# Fitting a helical minibinder to scoulerine 9-O-methyltransferase

The target was (S)-scoulerine 9-O-methyltransferase, a plant enzyme from the rosids, and the sequence used may be just one domain of it. The site was a mostly helical surface with adjoining loops, where hydrophobic side chains lay among polar and charged ones.

Target sequence: MEGFDGSEYLSGWGLSMIAVQMALKAAMELNVFNIIANAGPNAQLSCVEIVSKIPTTNPNAAVALDRILRTLTFNSILTASLRPCKDGTTIKQERTYGLTPKSCSPSDRQR

Starting minibinder, 74 residues long: PMSPDERERRIERRTRFLQRVQARVMRSGGRPVSDDELRRMMREVGITDPDDIRLMLIIGRAFARAVRRPVLAQ

Modelled complex:
Amino acid sequence: MEGFDGSEYLSGWGLSMIAVQMALKAAMELNVFNIIANAGPNAQLSCVEIVSKIPTTNPNAAVALDRILRTLTFNSILTASLRPCKDGTTIKQERTYGLTPKSCSPSDRQR
Amino acid sequence: PMSPDERERRIERRTRFLQRVQARVMRSGGRPVSDDELRRMMREVGITDPDDIRLMLIIGRAFARAVRRPVLAQ
């Protein structure tokens, strides 16, 4: 690759980055990053938990937030995990979101 | 109206910061962005609150990795 030929290769890729930037701006407008950070340095919150802390009367906020969280997770800006939760007598899985990967090796980290 | 909202100005500063991170990754062909570079870019756009710096350092690292991935695939 030489000169400016890369601009044509980047057109579809550039559109993907536009979507990521839009999701980032929307997350900042909804205070998502601050909500997760305020829950703790390794916090993992479900979409429902995040929505509950957003001061909005818009009934579509949960749907919009779900799209934002999935976009940011697909692009590795947020991390996602599964957490057991109860639905009546049944234990189900729910997706949770965080800012950083959880440390999985306690013997590697000394305080 | 035209009365400035500190919240909107904060969002604008954060947006400009991320645009600078993207531009830096693109110009360098995907060379990693150091924490010092991220902090310099934050100062350039006016992010000075220590809590905001800590949060945006986390987000800036993640965003730089996300931008870097497509560049390196070329």

The binder's helix 1 ran along the target from Trp13 to Asn34, passing Leu24 and Met28. Its helix 3 shared part of that surface and also reached the target's Phe33, Ile77 and Leu99.

All structures and binding effects described here, however plausible, were computed rather than measured. Each trial applied one or more mutations to the running best and was judged against it.

## The ends of the contact helices

Trial 1, Pro70→Arg, was predicted to be beneficial. In helix 3, the proline had rested against the target's Trp13. Arginine lay against Met17 instead and formed a hydrogen bond to Asn75, while the binder's Ala66 lost touch with target Ile77. A long side chain with a polar tip probably suited this mixed patch, since proline cannot donate a hydrogen bond. Arg70 was carried forward.

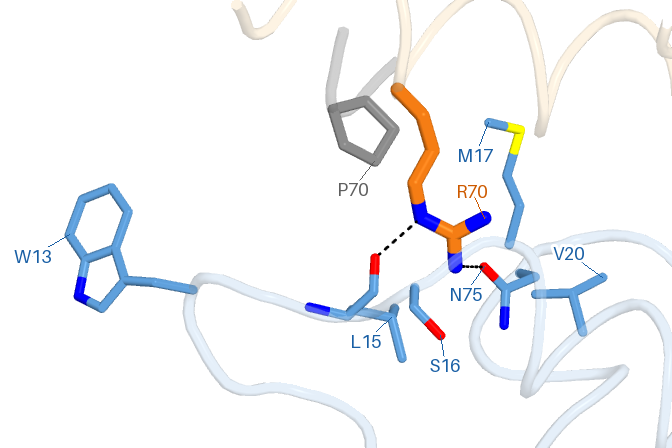
Pro70→Arg, with the old side chain in gray, the new one in orange, and target residues including Trp13, Met17 and Asn75 in blue. These views use one predicted model apiece and draw its polar contacts as dashes; the description keeps to bonds found in a majority of the models.

Trial 2, Arg10→Gln + Arg14→Ile + Arg68→Asp, scored far below the running best. In helix 1, Arg10 had been hydrogen-bonded to target Asn31, and Arg14 had leaned on Met28 while bonding to Asn34. The binder's Arg68 had no consistent partner. The variant could not be placed reliably on the target. Trading three arginines for neutral or acidic residues changed the binder's charge considerably, but no single mutation could be blamed.

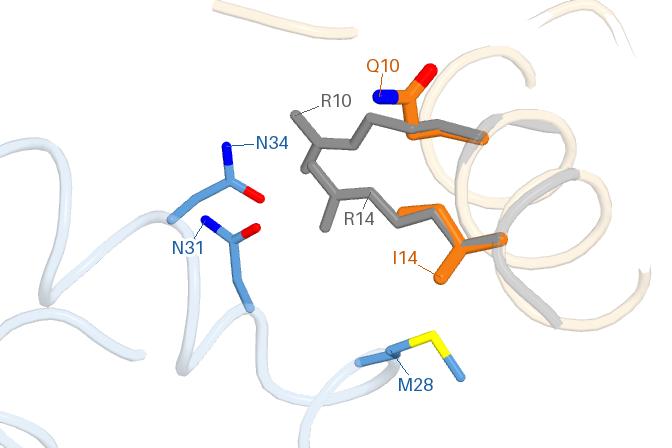
Arg14→Ile and Arg10→Gln, laid onto the earlier design's pose beside target Met28, Asn31 and Asn34.

Trial 3, Arg14→Gln, gave a better predicted binder. Glutamine preserved the contact with target Met28 but gave up the hydrogen bond to Asn34. That bond was apparently dispensable, although the contacts did not explain why the shorter, uncharged side chain did better. Gln14 joined the running best.

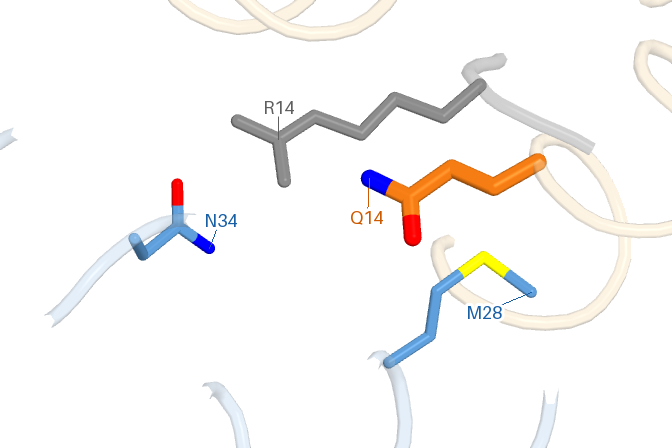
Arg14→Gln beside the target's Met28 and Asn34.

In trial 4, Gln22→Met + Met26→Asn was predicted to boost binding. Further along helix 1, position 22 exchanged a hydrogen bond to target Gln21 for packing against the same residue. Asn26 only grazed target Trp13, where methionine had sat snugly. Exposed hydrogen bonds compete with water, so packing may have been the better bargain at position 22, but neither mutation was tested alone. Both were kept.

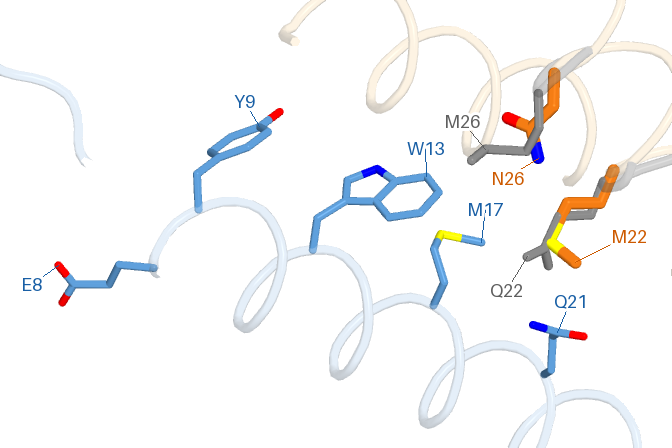
Gln22→Met + Met26→Asn, with target residues including Trp13, Met17 and Gln21.

## Around the target's Leu99, Phe33 and Asn75

Trial 5, Ile58→Leu, was predicted to be strongly deleterious. Isoleucine in helix 3 had nestled against target Leu99, whereas leucine merely brushed Thr100 and Pro101. New contacts from the binder's Met22 to target Met17, and from Asn26 to target Trp13, did not compensate. Isoleucine and leucine are the same size but branch at different carbons, which suggested that this spot depended on shape as well as hydrophobicity.

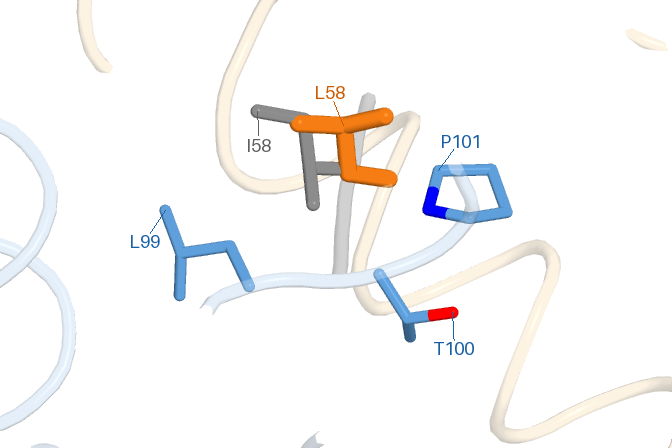
Ile58→Leu next to target Leu99, Thr100 and Pro101.

Trial 6, Arg7→Leu + Ile59→Ala, produced a much poorer predicted binder. Arg7 in helix 1 had made a hydrogen bond to the backbone of target Glu29, and Ile59 in helix 3 had pressed against Phe33. No trustworthy pose emerged for the variant. Leucine's side chain cannot make that bond, and alanine offers an aromatic ring little surface, so either loss could have mattered.

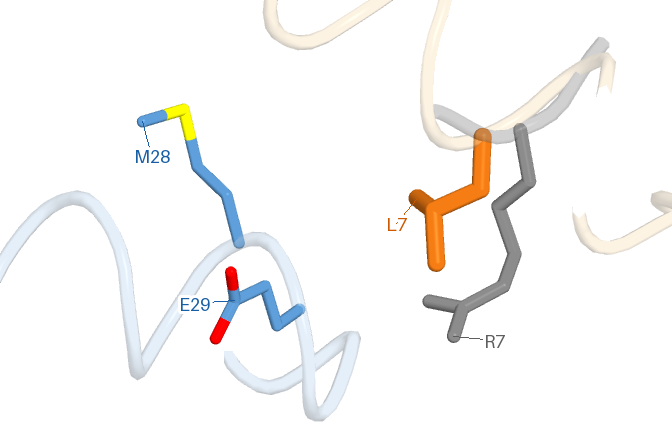
Arg7→Leu, superimposed on the earlier design's pose near target Met28 and Glu29.

Arg65→Met + Ala73→Gly, in trial 7, was predicted to diminish binding sharply. Arg65 had only skimmed target Thr100, and methionine found no lasting contact. Position 73 had none before or after, yet the binder shifted on the target. These contacts explained little, though glycine's flexibility may have loosened the end of helix 3.

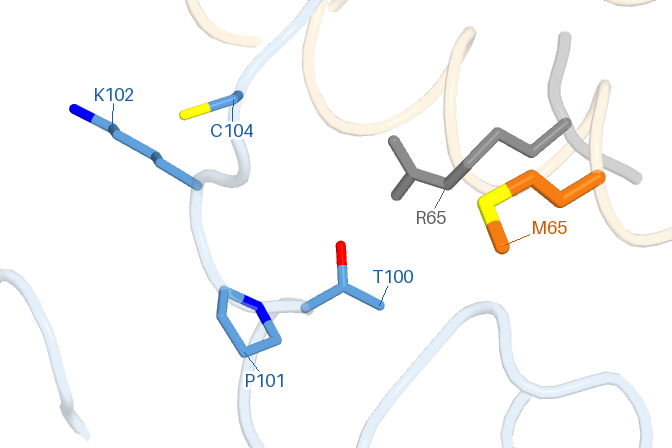
Arg65→Met near target Thr100, Pro101, Lys102 and Cys104.

Trial 8, Arg70→Ile, scored far below the running best. By this stage, Arg70 lay against the target's Trp13 and Met17 and was hydrogen-bonded to Ser16 and Asn75. Isoleucine retained the packing but could not form the bonds. With no other mutation involved, the result pointed to arginine's polar tip as an important part of its contribution.

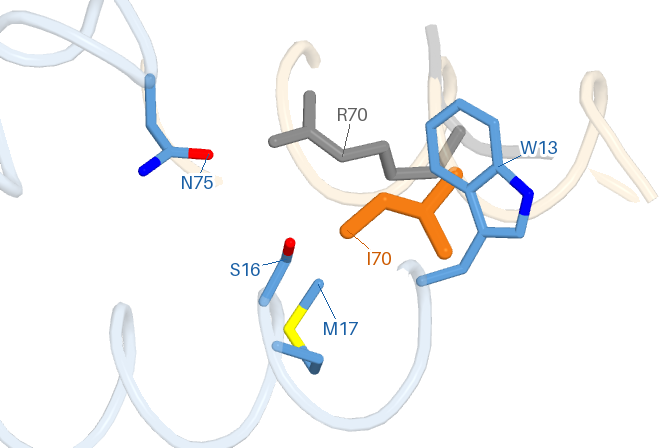
Arg70→Ile among target Trp13, Ser16, Met17 and Asn75.

## The central helical face and its margins

Trial 9, Thr15→Ile, was predicted to be neutral. Threonine in helix 1 had made only glancing contact with the target's Lys25 and Met28. Isoleucine settled against both, and the binder's Met56 also reached Met28. The extra packing brought no clear advantage, for reasons the contacts did not reveal, and Thr15 stayed.

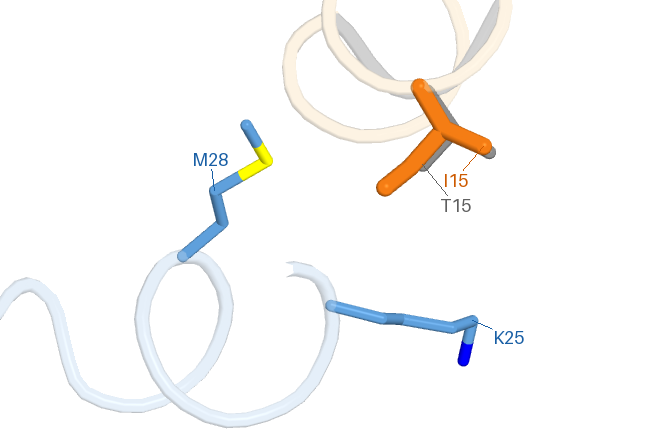
Thr15→Ile beside target Lys25 and Met28.

Trial 10, Asp35→Glu, scored about level with the running best. Aspartate in helix 2 had just reached target Lys102, and glutamate made no stable contact. A swap that preserved charge on the fringe of the interface probably had little to disturb. It was not adopted.

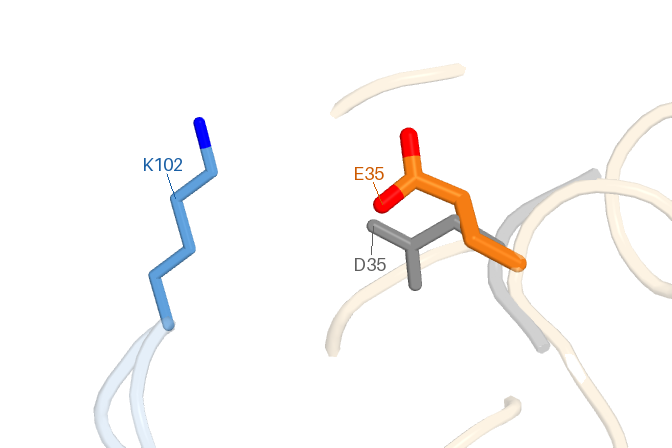
Asp35→Glu and the target's Lys102.

In trial 11, Phe63→Tyr + Arg65→Tyr left predicted binding essentially unchanged. Phe63 in helix 3 had sat among the target's Met17, Val20, Gln21, Leu24 and Ile77. Tyrosine, with its added hydroxyl, formed a hydrogen bond to Gln21 but lost Val20 and Ile77, while position 65 lost its faint contact with target Thr100.

The pose also moved. The binder's Arg10 and Gln14 gained hydrogen bonds to target Asn34, and Ile11 exchanged target Met28 for Asn31. Meanwhile, Arg7 and Ile58 let go of the target's Glu29 backbone and Leu99, respectively. Gains and losses may have cancelled, and neither mutation was kept.

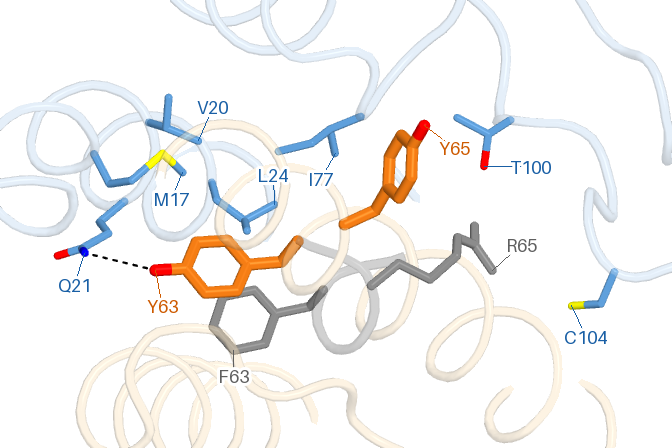
Phe63→Tyr + Arg65→Tyr, with target residues including Val20, Gln21, Ile77 and Thr100.

Trial 12, Gln14→Arg + Ile58→Arg + Arg70→Ala, was predicted to be highly deleterious. Arg14 stayed on target Met28 and recovered its bond to Asn34. Arg58 held on to target Leu99, reached Lys102 and bonded to the backbone of Thr100, and the binder's Leu55 also met Leu99. Ala70, however, retained only target Met17, losing Trp13 and the bonds to Ser16 and Asn75. Earlier single mutations made the changes at positions 14 and 70 plausible causes, while the effect of Arg58 remained unknown.

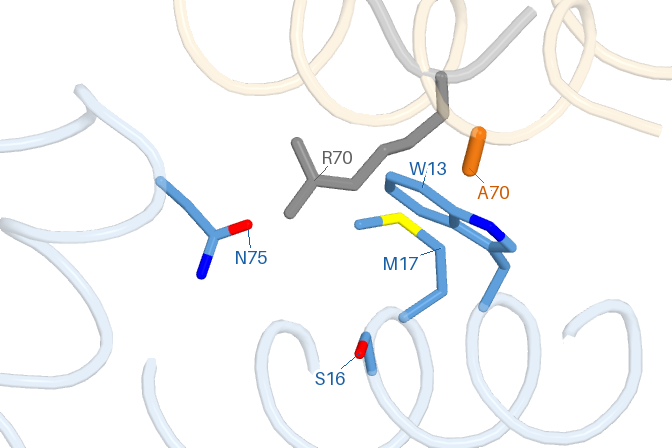
Arg70→Ala with target Trp13, Ser16, Met17 and Asn75.

Leu18→Asn, in trial 13, made a far poorer predicted binder. Leucine had projected from helix 1 onto the target's Leu24 and Met28, and after the swap no convincing pose was found. Asparagine is roughly similar in shape but polar. Burying its amide against those nonpolar side chains would probably strip away water without supplying good hydrogen-bond partners in return.

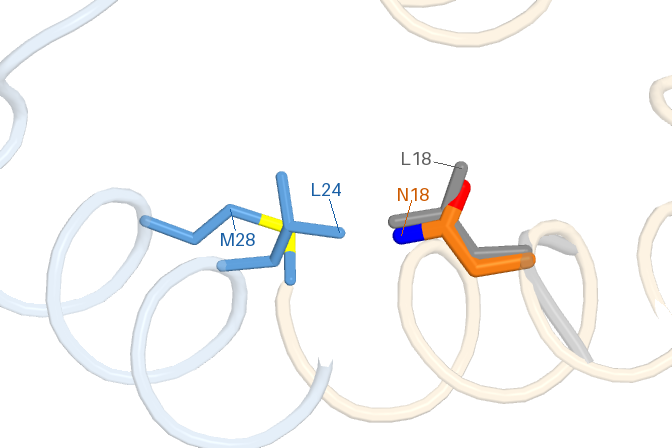
Leu18→Asn, overlaid on the earlier design's pose against target Leu24 and Met28.

## Along the target's Asn75, Ile77 and Met28

Trial 14, Leu55→His + Val67→Tyr + Arg70→Tyr, was predicted to diminish binding greatly. Along helix 3, Leu55 had rested on the target's Phe33 and Asn34, Val67 had grazed Met17, and Arg70 had spanned Trp13, Ser16, Met17 and Asn75. The variant's position on the target was too uncertain to interpret. Added polarity beside Phe33, crowding by the tyrosines and the loss of arginine's bonds were all possible causes.

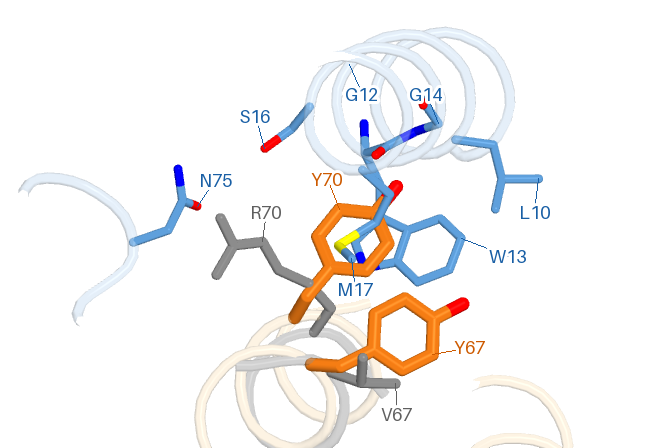
Arg70→Tyr and Val67→Tyr, laid onto the earlier design's pose near target residues including Trp13, Ser16, Met17 and Asn75.

Trial 15, Arg10→Asp + Ala66→Val, scored far below the running best. Arg10 had been in light contact with target Asn31 and Asn34, and aspartate found no regular partner. Ala66 had scarcely reached target Asn75 and Ile77, whereas valine fitted against both and against Met17. The contacts alone did not account for the drop. The charge reversal might have been costly, as might valine's branching near the backbone, which helices tend to disfavor.

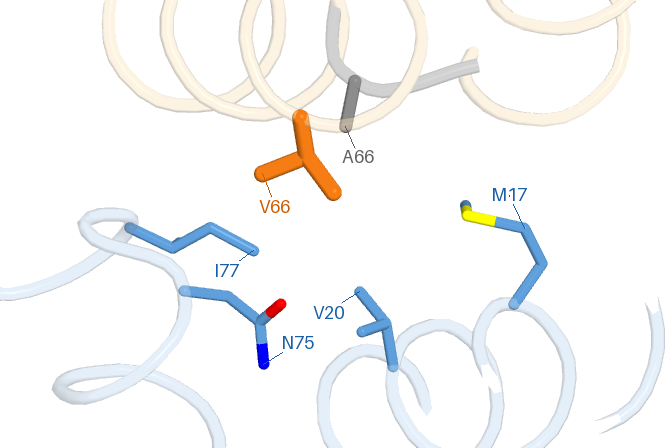
Ala66→Val amid target Met17, Val20, Asn75 and Ile77.

In trial 16, Leu18→Ala + Ala62→Ser + Ala73→Phe was predicted to be strongly deleterious. Where Leu18 had covered target Leu24 and Met28, alanine only skimmed Gln21 and Leu24. Position 62 stayed against target Ile77, now with a polar side chain, and position 73 still had no steady partner. The binder's Arg10 gained a bond to target Asn31, and its Thr15 and Leu55 gained packing against target Lys25 and Leu99, respectively. Given trial 13, losing Leu18 was a likely contributor, though it was not isolated here.

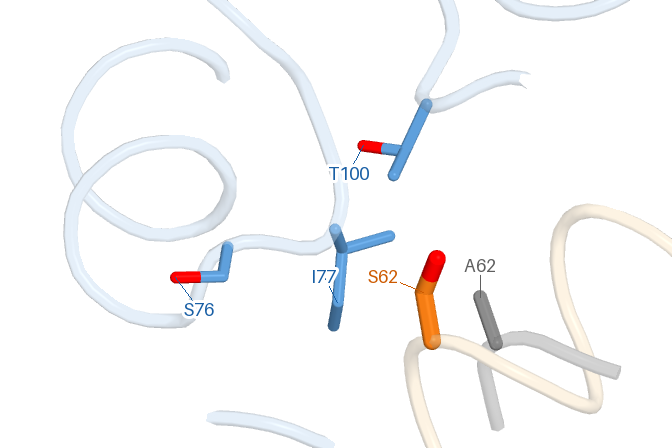
Ala62→Ser beside target Ser76, Ile77 and Thr100.

Trial 17, Ile11→Thr + Thr15→Met + Ala66→Leu, scored above the running best. Thr11 preserved isoleucine's contacts with target Met28 and Glu29. Met15 stretched across the target's Gln21, Leu24, Lys25 and Met28, where threonine had hardly made contact. Leu66 replaced alanine's slight contacts with packing against target Met17, Val20 and Asn75.

Elsewhere, the binder's Arg10 bonded to target Asn31 and its Met56 reached target Met28, while Arg7 lost its bond to the target's Glu29 backbone and Phe63 drew away from target Val20. The longer side chains plausibly filled space left open by small ones, but the credit belonged to the combination. All three mutations were kept.

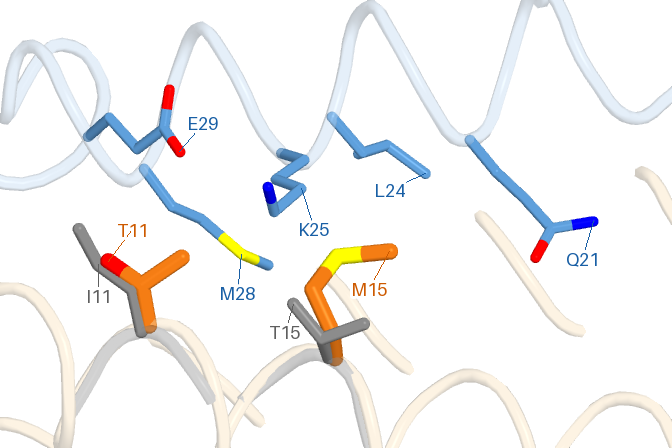
Thr15→Met and Ile11→Thr, with the old binder laid onto the new pose beside target Gln21, Leu24, Lys25, Met28 and Glu29.

## The whole interface

The design from trial 17 was the overall best, carrying Ile11→Thr + Arg14→Gln + Thr15→Met + Gln22→Met + Met26→Asn + Ala66→Leu + Pro70→Arg. It was a far better predicted binder than the starting design, and its interface was modelled with confidence.

Final sequence: PMSPDERERRTERQMRFLQRVMARVNRSGGRPVSDDELRRMMREVGITDPDDIRLMLIIGRAFARLVRRRVLAQ

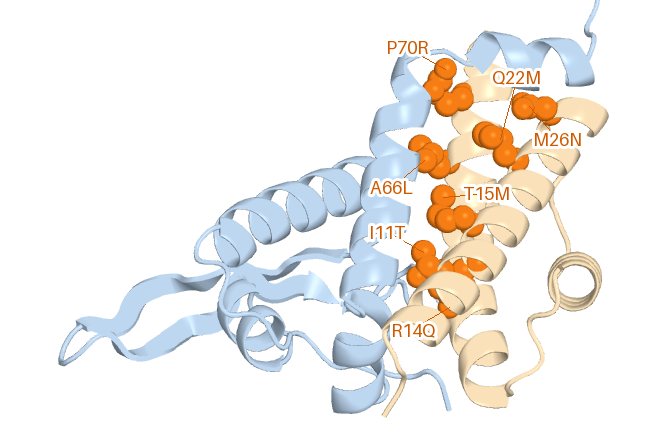
The whole final complex, with the target in pale blue, the binder in pale orange, and side chains that differ from the start as orange spheres.

The predictions favored a hydrophobic core shared between helices 1 and 3. The clearest preferences were for leucine at binder position 18, against target Leu24 and Met28, and isoleucine at 58, against target Leu99. The binder's Leu55 and Ile59 covered target Phe33, and its Ala62 and Phe63 met target Ile77, though none of these was varied alone. Longer nonpolar side chains at 15, 22 and 66 were favored within combinations, with Met22 ending up alongside Asn26 on target Trp13.

At the edges, the predictions favored glutamine over arginine at position 14, and arginine at 70, where its stem could lie on target Met17 while its tip reached Ser16 or Asn75. They argued against a polar residue at 18, altered branching at 58 and a purely hydrophobic residue at 70. More tentatively, because these changes came only in combinations, they also discouraged shrinking positions 18 or 59 to alanine and replacing the binder's Arg10.